Target, a DUF7882 domain-containing protein from Microbacterium: MLMYADTAGIQVEDRLLEHIRLAVGQRLRRGESFMLNLTTDDNGNSLRRNLWISPSIPLQFVAFGSRTPQINRTWVQAMGDTEDSTGTMTVMTEAESIEYFEHKHTRLMSDLHGSRRAELIAS

Starting design, an 82-residue minibinder: SEEDENRIVIQMMYKRKNGTLSYGEKEVKRKDAKKAVKELLKEAKKEKVDEAVVEVPVTKDKSLVYYYDAEDDEVKVYLKDN

Co-folded model of the target and the binder:
């Protein structure tokens, strides 16, 4: 459950919640503010939420289980990278995080084909 | 500020043999950028990655991209427009 300010809690599965906590926490520890985009299921419909995250706005991550979930650092980094790119941190599934970096790699390789070679270094 | 201009964020991406991509960032002083790149590429070779990409901001509009391909065992340097 994600508790934002004085509003009703948002239902989030524990493992996803822990990855959101890590990605958001990295930004909050640096004193950063940003938009968090979160899509939840509401009776078979998608409900899109945009939360302004700031060090001055209360935020709690309330897990239901007693065990710490397994962490995928790539998943955390993908959500963080969406914020770096757009100013909005987009919550995504673990599978989507894999696709995210695959597309980023493809775009980067395409960009390098158009870039000027500066120096060839064998190391 | 001038202090902000002296610090940069180096971005890195590794492609492993199983096709998995890893992404990372490292904030360093601009004067330490070359050392940081050398250390990152040395670590990538030690981990036997297939590819490594290390991007270093030079100006607001341009970055140096260090590209390592394990097949060639060679680092190529590009000047990229942001």
């Amino acid at each position: 459950m994600l508790m934002y300010a004085d509003t009703a809690g948002i239902q989030v599965e524990d493992r996803l919640l822990e990855h959101i906590r890590l990605a958001v926490g990295q930004r909050l520890r640096r004193g950063e503010s940003f938009m968090l985009n979160l899509t939840t299921d509401d009776n078979g419909n998608s409900l899109r939420r945009n939360l302004w995250i700031s060090p001055s706005i209360p935020l709690q991550f309330v897990a239901f289980g007693s065990r710490t979930p397994q962490i995928n650092r790539t998943w955390v980094q993908a959500m963080g990278d969406t914020e770096d790119s757009t100013g909005t941190m987009t919550v995504m599934t673990e599978a989507e995080s894999i696709e995210y970096f695959e597309h980023k790699h493809t775009r980067l390789m395409s960009d390098l084909h158009g870039s000027r070679r500066a120096e060839l270094i064998a190391s | 500020s001038e202090e902000d201009e002296n610090r940069i964020v180096i971005q890195m991406m590794y492609k492993r043999k199983n096709g998995t991509l890893s992404y990372g960032e490292k904030e360093v002083k601009r004067k330490d950028a070359k050392k940081a790149v050398k250390e990152l590429l040395k670590e990538a070779k030690k981990e036997k990655v297939d590819e490594a990409v290390v991007e270093v901001p030079v100006t607001k509009d341009k970055s140096l991209v260090y590209y390592y391909d394990a097949e060639d065992d060679e680092v190529k340097v590009y000047l990229k427009d942001n």

The site examined on the target comprised helical residues from Thr74 to Asp81 and from Phe101 to Leu112, together with a strand from Ala118 to Ala122, flanked by Arg117 and Ser123. All structures and binding outcomes were predictions drawn from modelled interfaces, and none was measured. The starting design could not be placed reliably on the target. Each variant was built from, and compared with, the best design up to that point, termed the template.

Once Asp81→Asn was introduced, the binder was predicted to bind the target far more tightly. A defined complex emerged, with binder Asn81, in strand 5, hydrogen bonded backbone to backbone with target Arg117. Because this contact used the main chain, the role of the side chain was uncertain, although removing a negative charge may have eased the approach to a region containing target Asp111 and Glu119. This variant became the template.

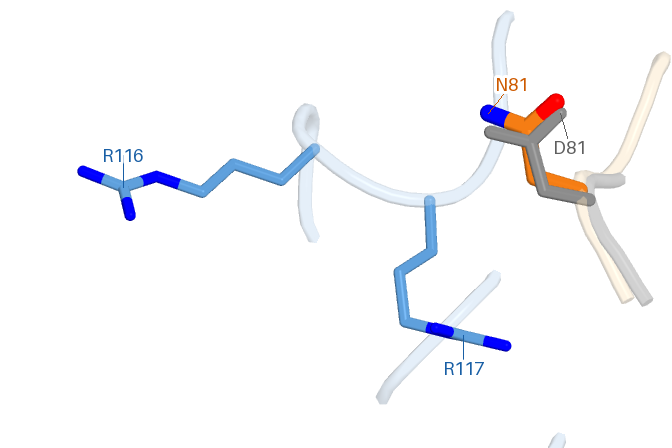
Binder Asp81→Asn near target Arg116 and Arg117, with the earlier binder overlaid on the new pose, the old side chain in gray, the new in orange and target residues in blue. The close-ups each come from a single predicted structure, whose polar contacts are dashed; the text counts only contacts that most of the models share.

The binder bearing Lys76→Val/Asn81→Asp was predicted to stick far worse than the template. It had no dependable placement, whereas in the template Lys76 had rested against target Leu120 and Asn81 had bonded to target Arg117. Restoring the aspartate of the starting design could have sufficed to cause this, so the effect of valine remained unknown. Both strand 5 edits were discarded.

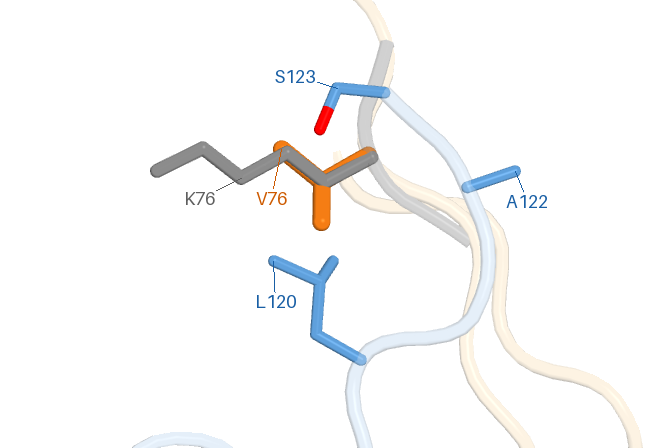
Binder Lys76→Val, overlaid on the template's pose, with target Leu120, Ala122 and Ser123.

With Lys80→Tyr engineered into strand 5, the target was expected to find the binder an essentially unchanged partner. Binder Lys80 had lain against target Leu108 and Ala118. The tyrosine kept both, reached Asp111 and Arg117, and hydrogen bonded to Asp111. However, binder Tyr78 lost target Ala118 and binder Leu79 lost target Ile121, which may have offset the gains. Lysine was retained.

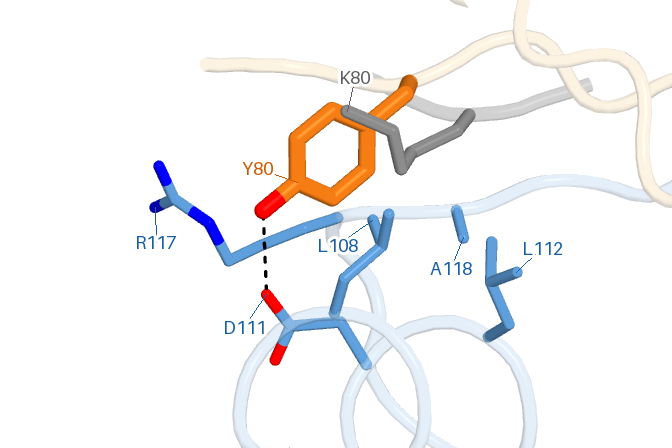
Binder Lys80→Tyr with target Leu108, Asp111, Leu112, Arg117 and Ala118.

Applied to strand 3, Glu51→Leu/Val54→Ile was predicted to be strongly detrimental to binding. Binder Glu51 had hydrogen bonded to target His105, while Val54 had made no persistent contact, and the variant yielded no credible complex. Leucine cannot form that bond, a plausible cause, but the larger isoleucine might also have disturbed the binder's own packing. Neither edit was kept.

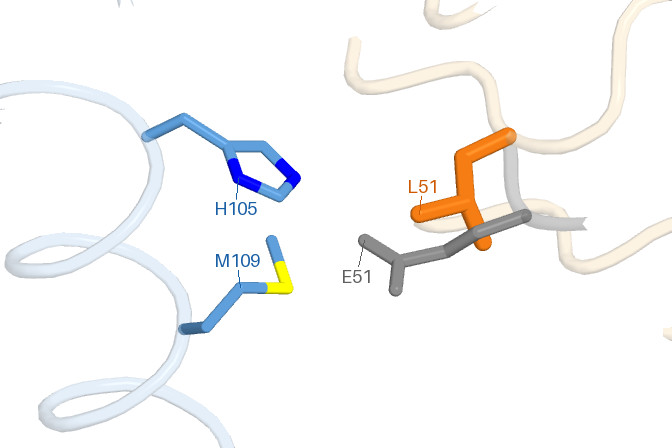
Binder Glu51→Leu with target His105 and Met109.

Put simply, Leu21→Asn/Val53→Thr made the modelled binder stick much less tightly. Binder Leu21, in strand 2, had leaned on target Glu102 and His105, and Val53, in strand 3, on target Leu108. With both positions made polar, the binding mode became uncertain. This suggested that the helix needed nonpolar partners, although the two edits were not separated. The template was unchanged.

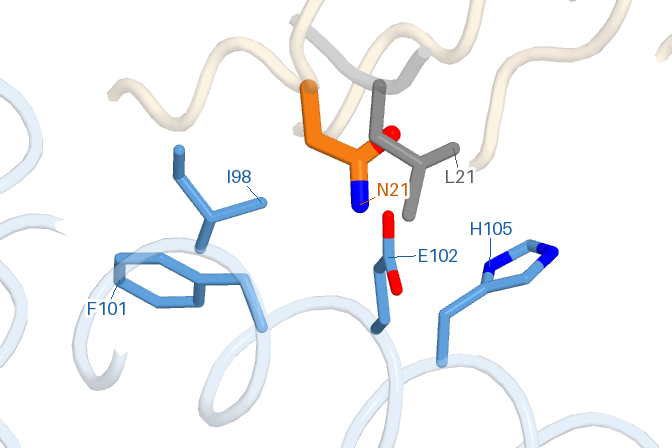
Binder Leu21→Asn with target Ile98, Phe101, Glu102 and His105.

For predicted binding to the target, Tyr78→Ile was detrimental. The strand 5 tyrosine had spanned target Leu112, Ala118, Glu119 and Leu120, and isoleucine kept all but Glu119. Binder Lys80 also lost target Ala118, though Asn81 gained packing against target Arg117. The smaller, branched side chain probably filled the space between the target's helix and strand less well, and it was not carried forward.

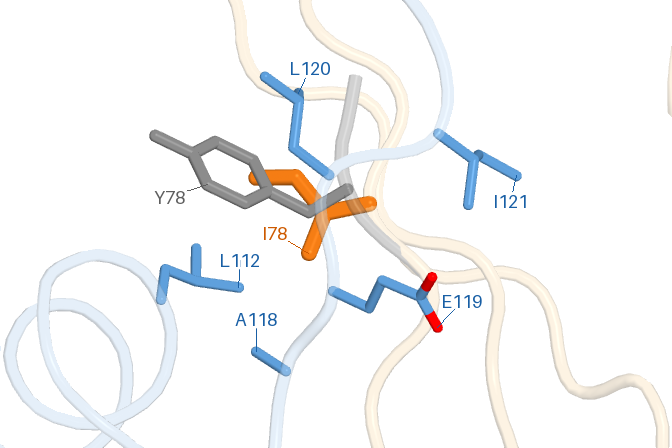
Binder Tyr78→Ile with target Leu112 and Ala118 through Ile121.

Once Gly24→Ser/Val75→Ile was introduced, the binder was predicted to bind about as before. In strand 2, Gly24 had lacked a stable contact, and serine only grazed target Gln77. In strand 5, isoleucine brushed target Ala122 and Ser123 just as valine had. Both positions appeared peripheral to the interface, and neither edit was retained.

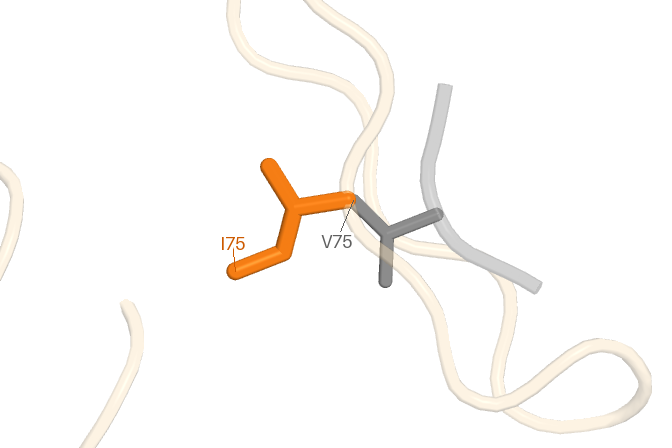
Binder Val75→Ile, with no target residue near enough to be drawn.

The binder bearing Lys76→His was computed to stick far worse than the template. This edit alone left the binder without a reliable docking position. Lysine had lain against target Leu120, presumably through its flexible run of methylene groups, which a rigid imidazole ring close to the backbone may have been unable to imitate. Lys76 stayed in the template.

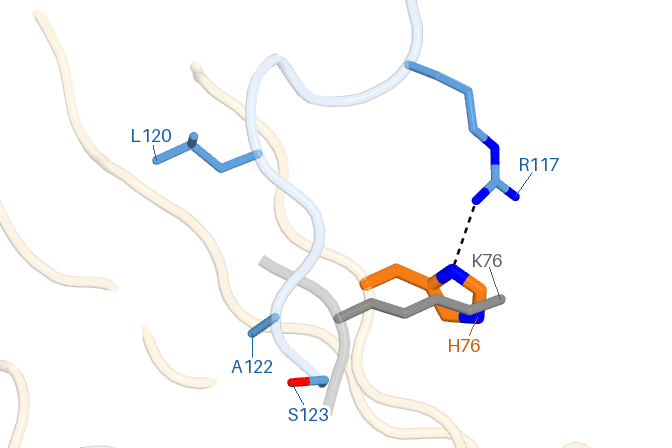
Binder Lys76→His with target Arg117, Leu120, Ala122 and Ser123.

With Leu21→Phe/Lys80→Ala engineered in, the target was expected to find the binder a looser partner. Binder Phe21 met the same target residues as leucine, Glu102 and His105, so the ring added no new partner. Binder Ala80 kept target Ala118 but no longer reached Leu108. That truncation offered the simpler explanation, though a cost from phenylalanine could not be excluded. Both edits were dropped.

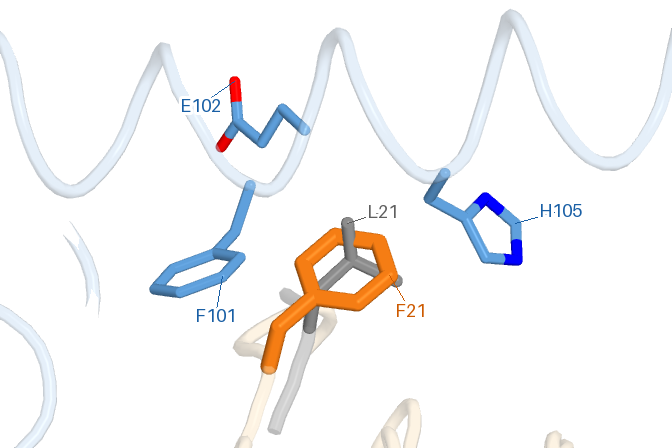
Binder Leu21→Phe with target Phe101, Glu102 and His105.

Applied to strand 4, Leu64→Trp was predicted to be highly detrimental to binding. Binder Leu64 had made only glancing contact with target Ile121, yet the tryptophan variant could not be docked with confidence. So slight a contact did not explain the result; the bulky indole may have crowded the interface or the binder's own fold. Leucine was kept.

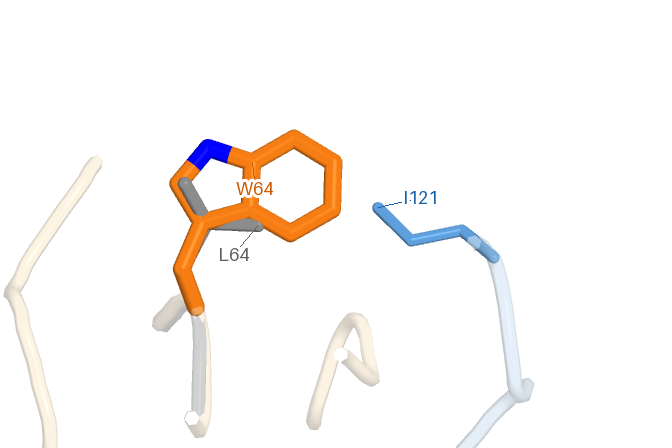
Binder Leu64→Trp, overlaid on the template's pose, with target Ile121.

In the model, Leu21→Trp/Tyr78→Phe made the binder stick much less tightly. The binder shifted on the target. Its Trp21 kept target His105, exchanged Glu102 for Phe101 and formed a backbone hydrogen bond with Thr74. Binder Phe78 kept target Leu112 but left Ala118, Glu119 and Leu120 for Leu108, Asp111 and Ser115.

Elsewhere, binder Met13 moved from target His105 to Lys104, binder Val65 lost target Leu112, and binder Val77 lost its main-chain bond to target Ile121. The new contacts apparently did not compensate for the disrupted strand pairing. The shift could not be assigned to either edit alone, and both were discarded.

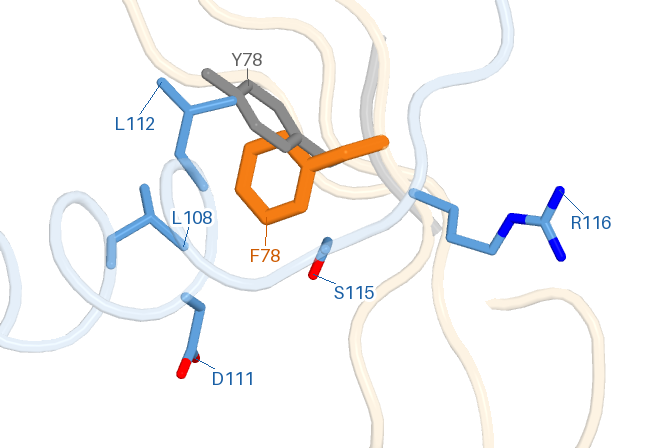
Binder Tyr78→Phe, with the earlier binder overlaid on the new pose, beside target Leu108, Asp111, Leu112, Ser115 and Arg116.

For predicted binding to the target, Met13→Phe/Val75→Ser was beneficial. In strand 1, Met13 had contacted only target His105, whereas phenylalanine lay across Phe101, Lys104, His105 and Leu108. Binder Val53 also gained target Met109. Binder Ser75, like valine, merely skimmed target Ala122 and Ser123. Broader coverage of the helix by the ring was the likelier source of the gain, although it was not isolated. Both edits entered the template.

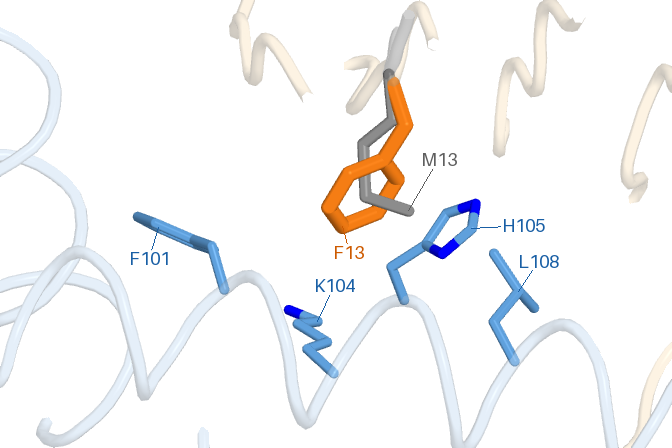
Binder Met13→Phe with target Phe101, Lys104, His105 and Leu108.

Once Glu25→Pro/Glu51→Asp was introduced, the binder was predicted to bind far more loosely. Binder Pro25 kept the contact with target Gln77 and removed a negative charge near target Asp81, while Asp51 still hydrogen bonded to target His105. Binder Val53 lost target Met109, but the contacts scarcely accounted for so large a decline. Proline, which lacks a backbone hydrogen bond donor, may have distorted strand 2, or the shorter aspartate may have strained the fit. The variant was set aside.

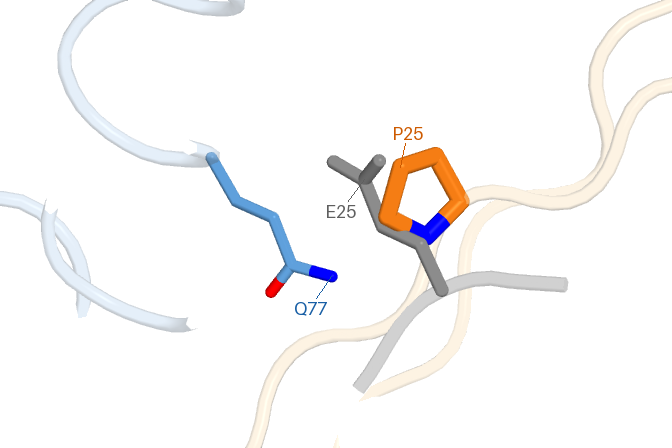
Binder Glu25→Pro with target Gln77.

The binder bearing Gln11→Glu was predicted to stick about as well as the template. In strand 1, Gln11 had hydrogen bonded to target Asp81 and Lys104. Glutamate formed a salt bridge with the lysine but brought a like charge close to the aspartate, and binder Glu25 lost its packing against target Gln77. Attraction and repulsion probably cancelled, and the neutral amide was retained.

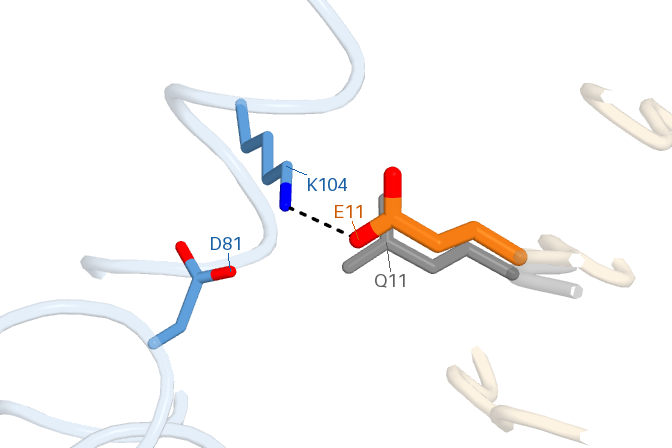
Binder Gln11→Glu with target Asp81 and Lys104.

With Lys76→Gln/Lys80→Tyr engineered in, the target was expected to find the binder much the same partner. Binder Gln76 preserved the contact with target Leu120, suggesting that a flexible chain mattered more there than a positive charge. Binder Tyr80 again added target Arg117 and a hydrogen bond to Asp111, and binder Asn81 gained a bond to the Arg117 backbone. In a possible trade-off, binder Phe13 and Val53 lost target Leu108, and Tyr78 lost target Ala118. Both lysines were kept.

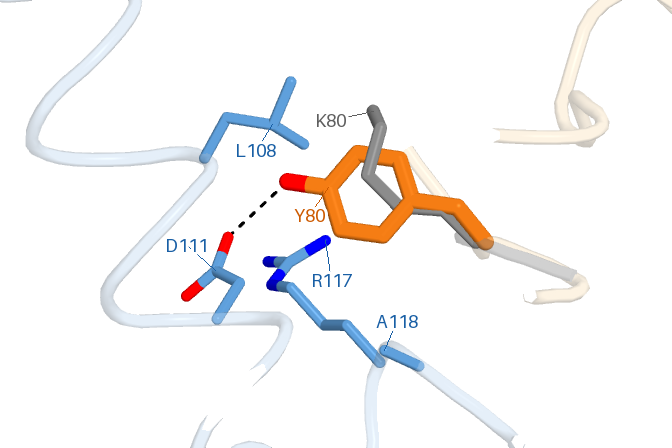
Binder Lys80→Tyr with target Leu108, Asp111, Arg117 and Ala118.

Applied to strand 1, Phe13→Asn was predicted to be severely detrimental to binding. The ring had covered target Phe101, Lys104, His105 and Leu108, and with a small polar amide in its place no trustworthy complex formed. Since methionine had also supported docking, this position appeared to need a sizeable nonpolar side chain. Phe13 remained.

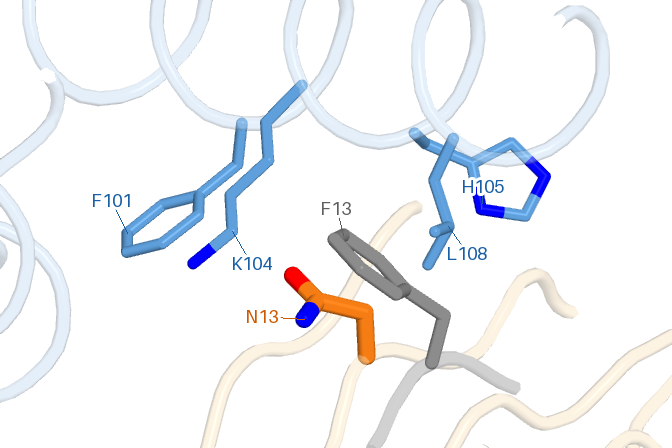
Binder Phe13→Asn with target Phe101, Lys104, His105 and Leu108.

Put simply, Ser22→Glu/Glu55→Val made the modelled binder stick more tightly. Neither serine nor glutamate at position 22, in strand 2, made a lasting target contact, and Val55, in strand 3, only brushed target Leu108, as Glu55 had. The gain in contacts came at binder Lys80, which now lay against target Asp111 and formed a salt bridge with it. Removing the charge at position 55 may have freed the lysine for this pairing, but neither edit was tested alone. Both were adopted.

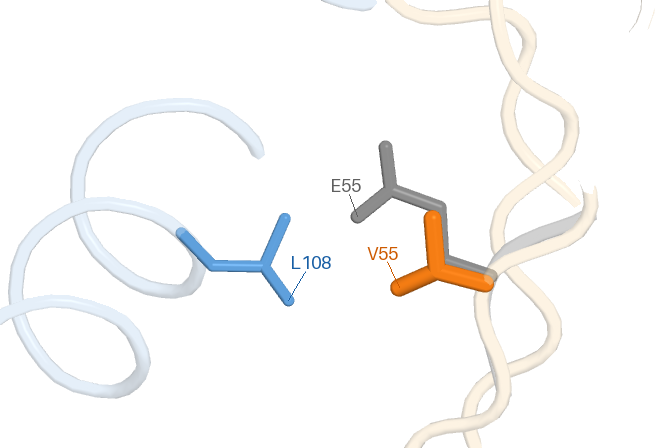
Binder Glu55→Val with target Leu108.

The best design overall carried Met13→Phe/Ser22→Glu/Glu55→Val/Val75→Ser/Asp81→Asn. Its interface was modelled with confidence, and its predicted binding was far better than that of the starting design.

Final design: SEEDENRIVIQMFYKRKNGTLEYGEKEVKRKDAKKAVKELLKEAKKEKVDEAVVVVPVTKDKSLVYYYDAEDDESKVYLKNN

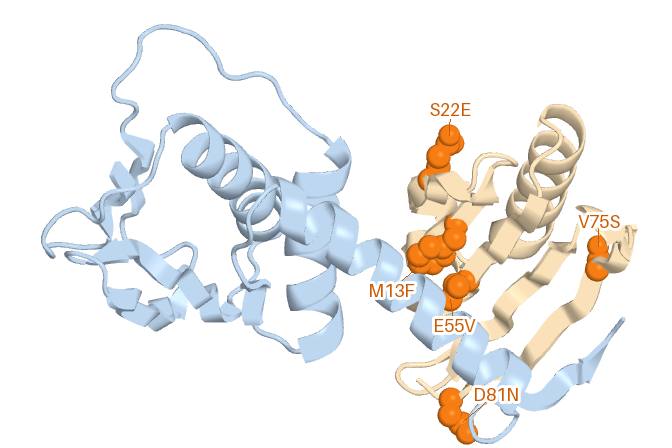
The whole final complex, with the target in pale blue, the binder in pale orange and side chains that differ from the start as orange spheres.

Taken together, the predictions favored a binder that paired one strand with the target's strand and laid its sheet against the adjoining helix. Main-chain hydrogen bonds joined binder Val77 to target Ile121 and Ala122, Leu79 to target Glu119, and Asn81 to target Arg117. Along this binder strand, the preferred side chains were asparagine over aspartate at 81, tyrosine at 78, and a flexible lysine or glutamine at 76. Position 80 appeared to need enough length to reach target Leu108 and Asp111.

Against the helix, the models favored an aromatic ring at binder position 13 and moderately sized nonpolar residues at 21 and 53, with Val65 and Tyr67 covering target Leu108, Met109 and Leu112 between them. Polar contacts came from binder Glu51 to target His105 and from binder Gln11 to target Asp81 and Lys104. The predictions disfavored asparagine at binder position 13, tryptophan at 64, histidine at 76 and isoleucine at 78. On the weaker evidence of paired edits, they also disfavored polar residues at 21 and 53, large rings at 21, proline at 25, replacement of Glu51 and alanine at 80. Added contacts brought no predicted benefit when they displaced existing packing or strand pairing.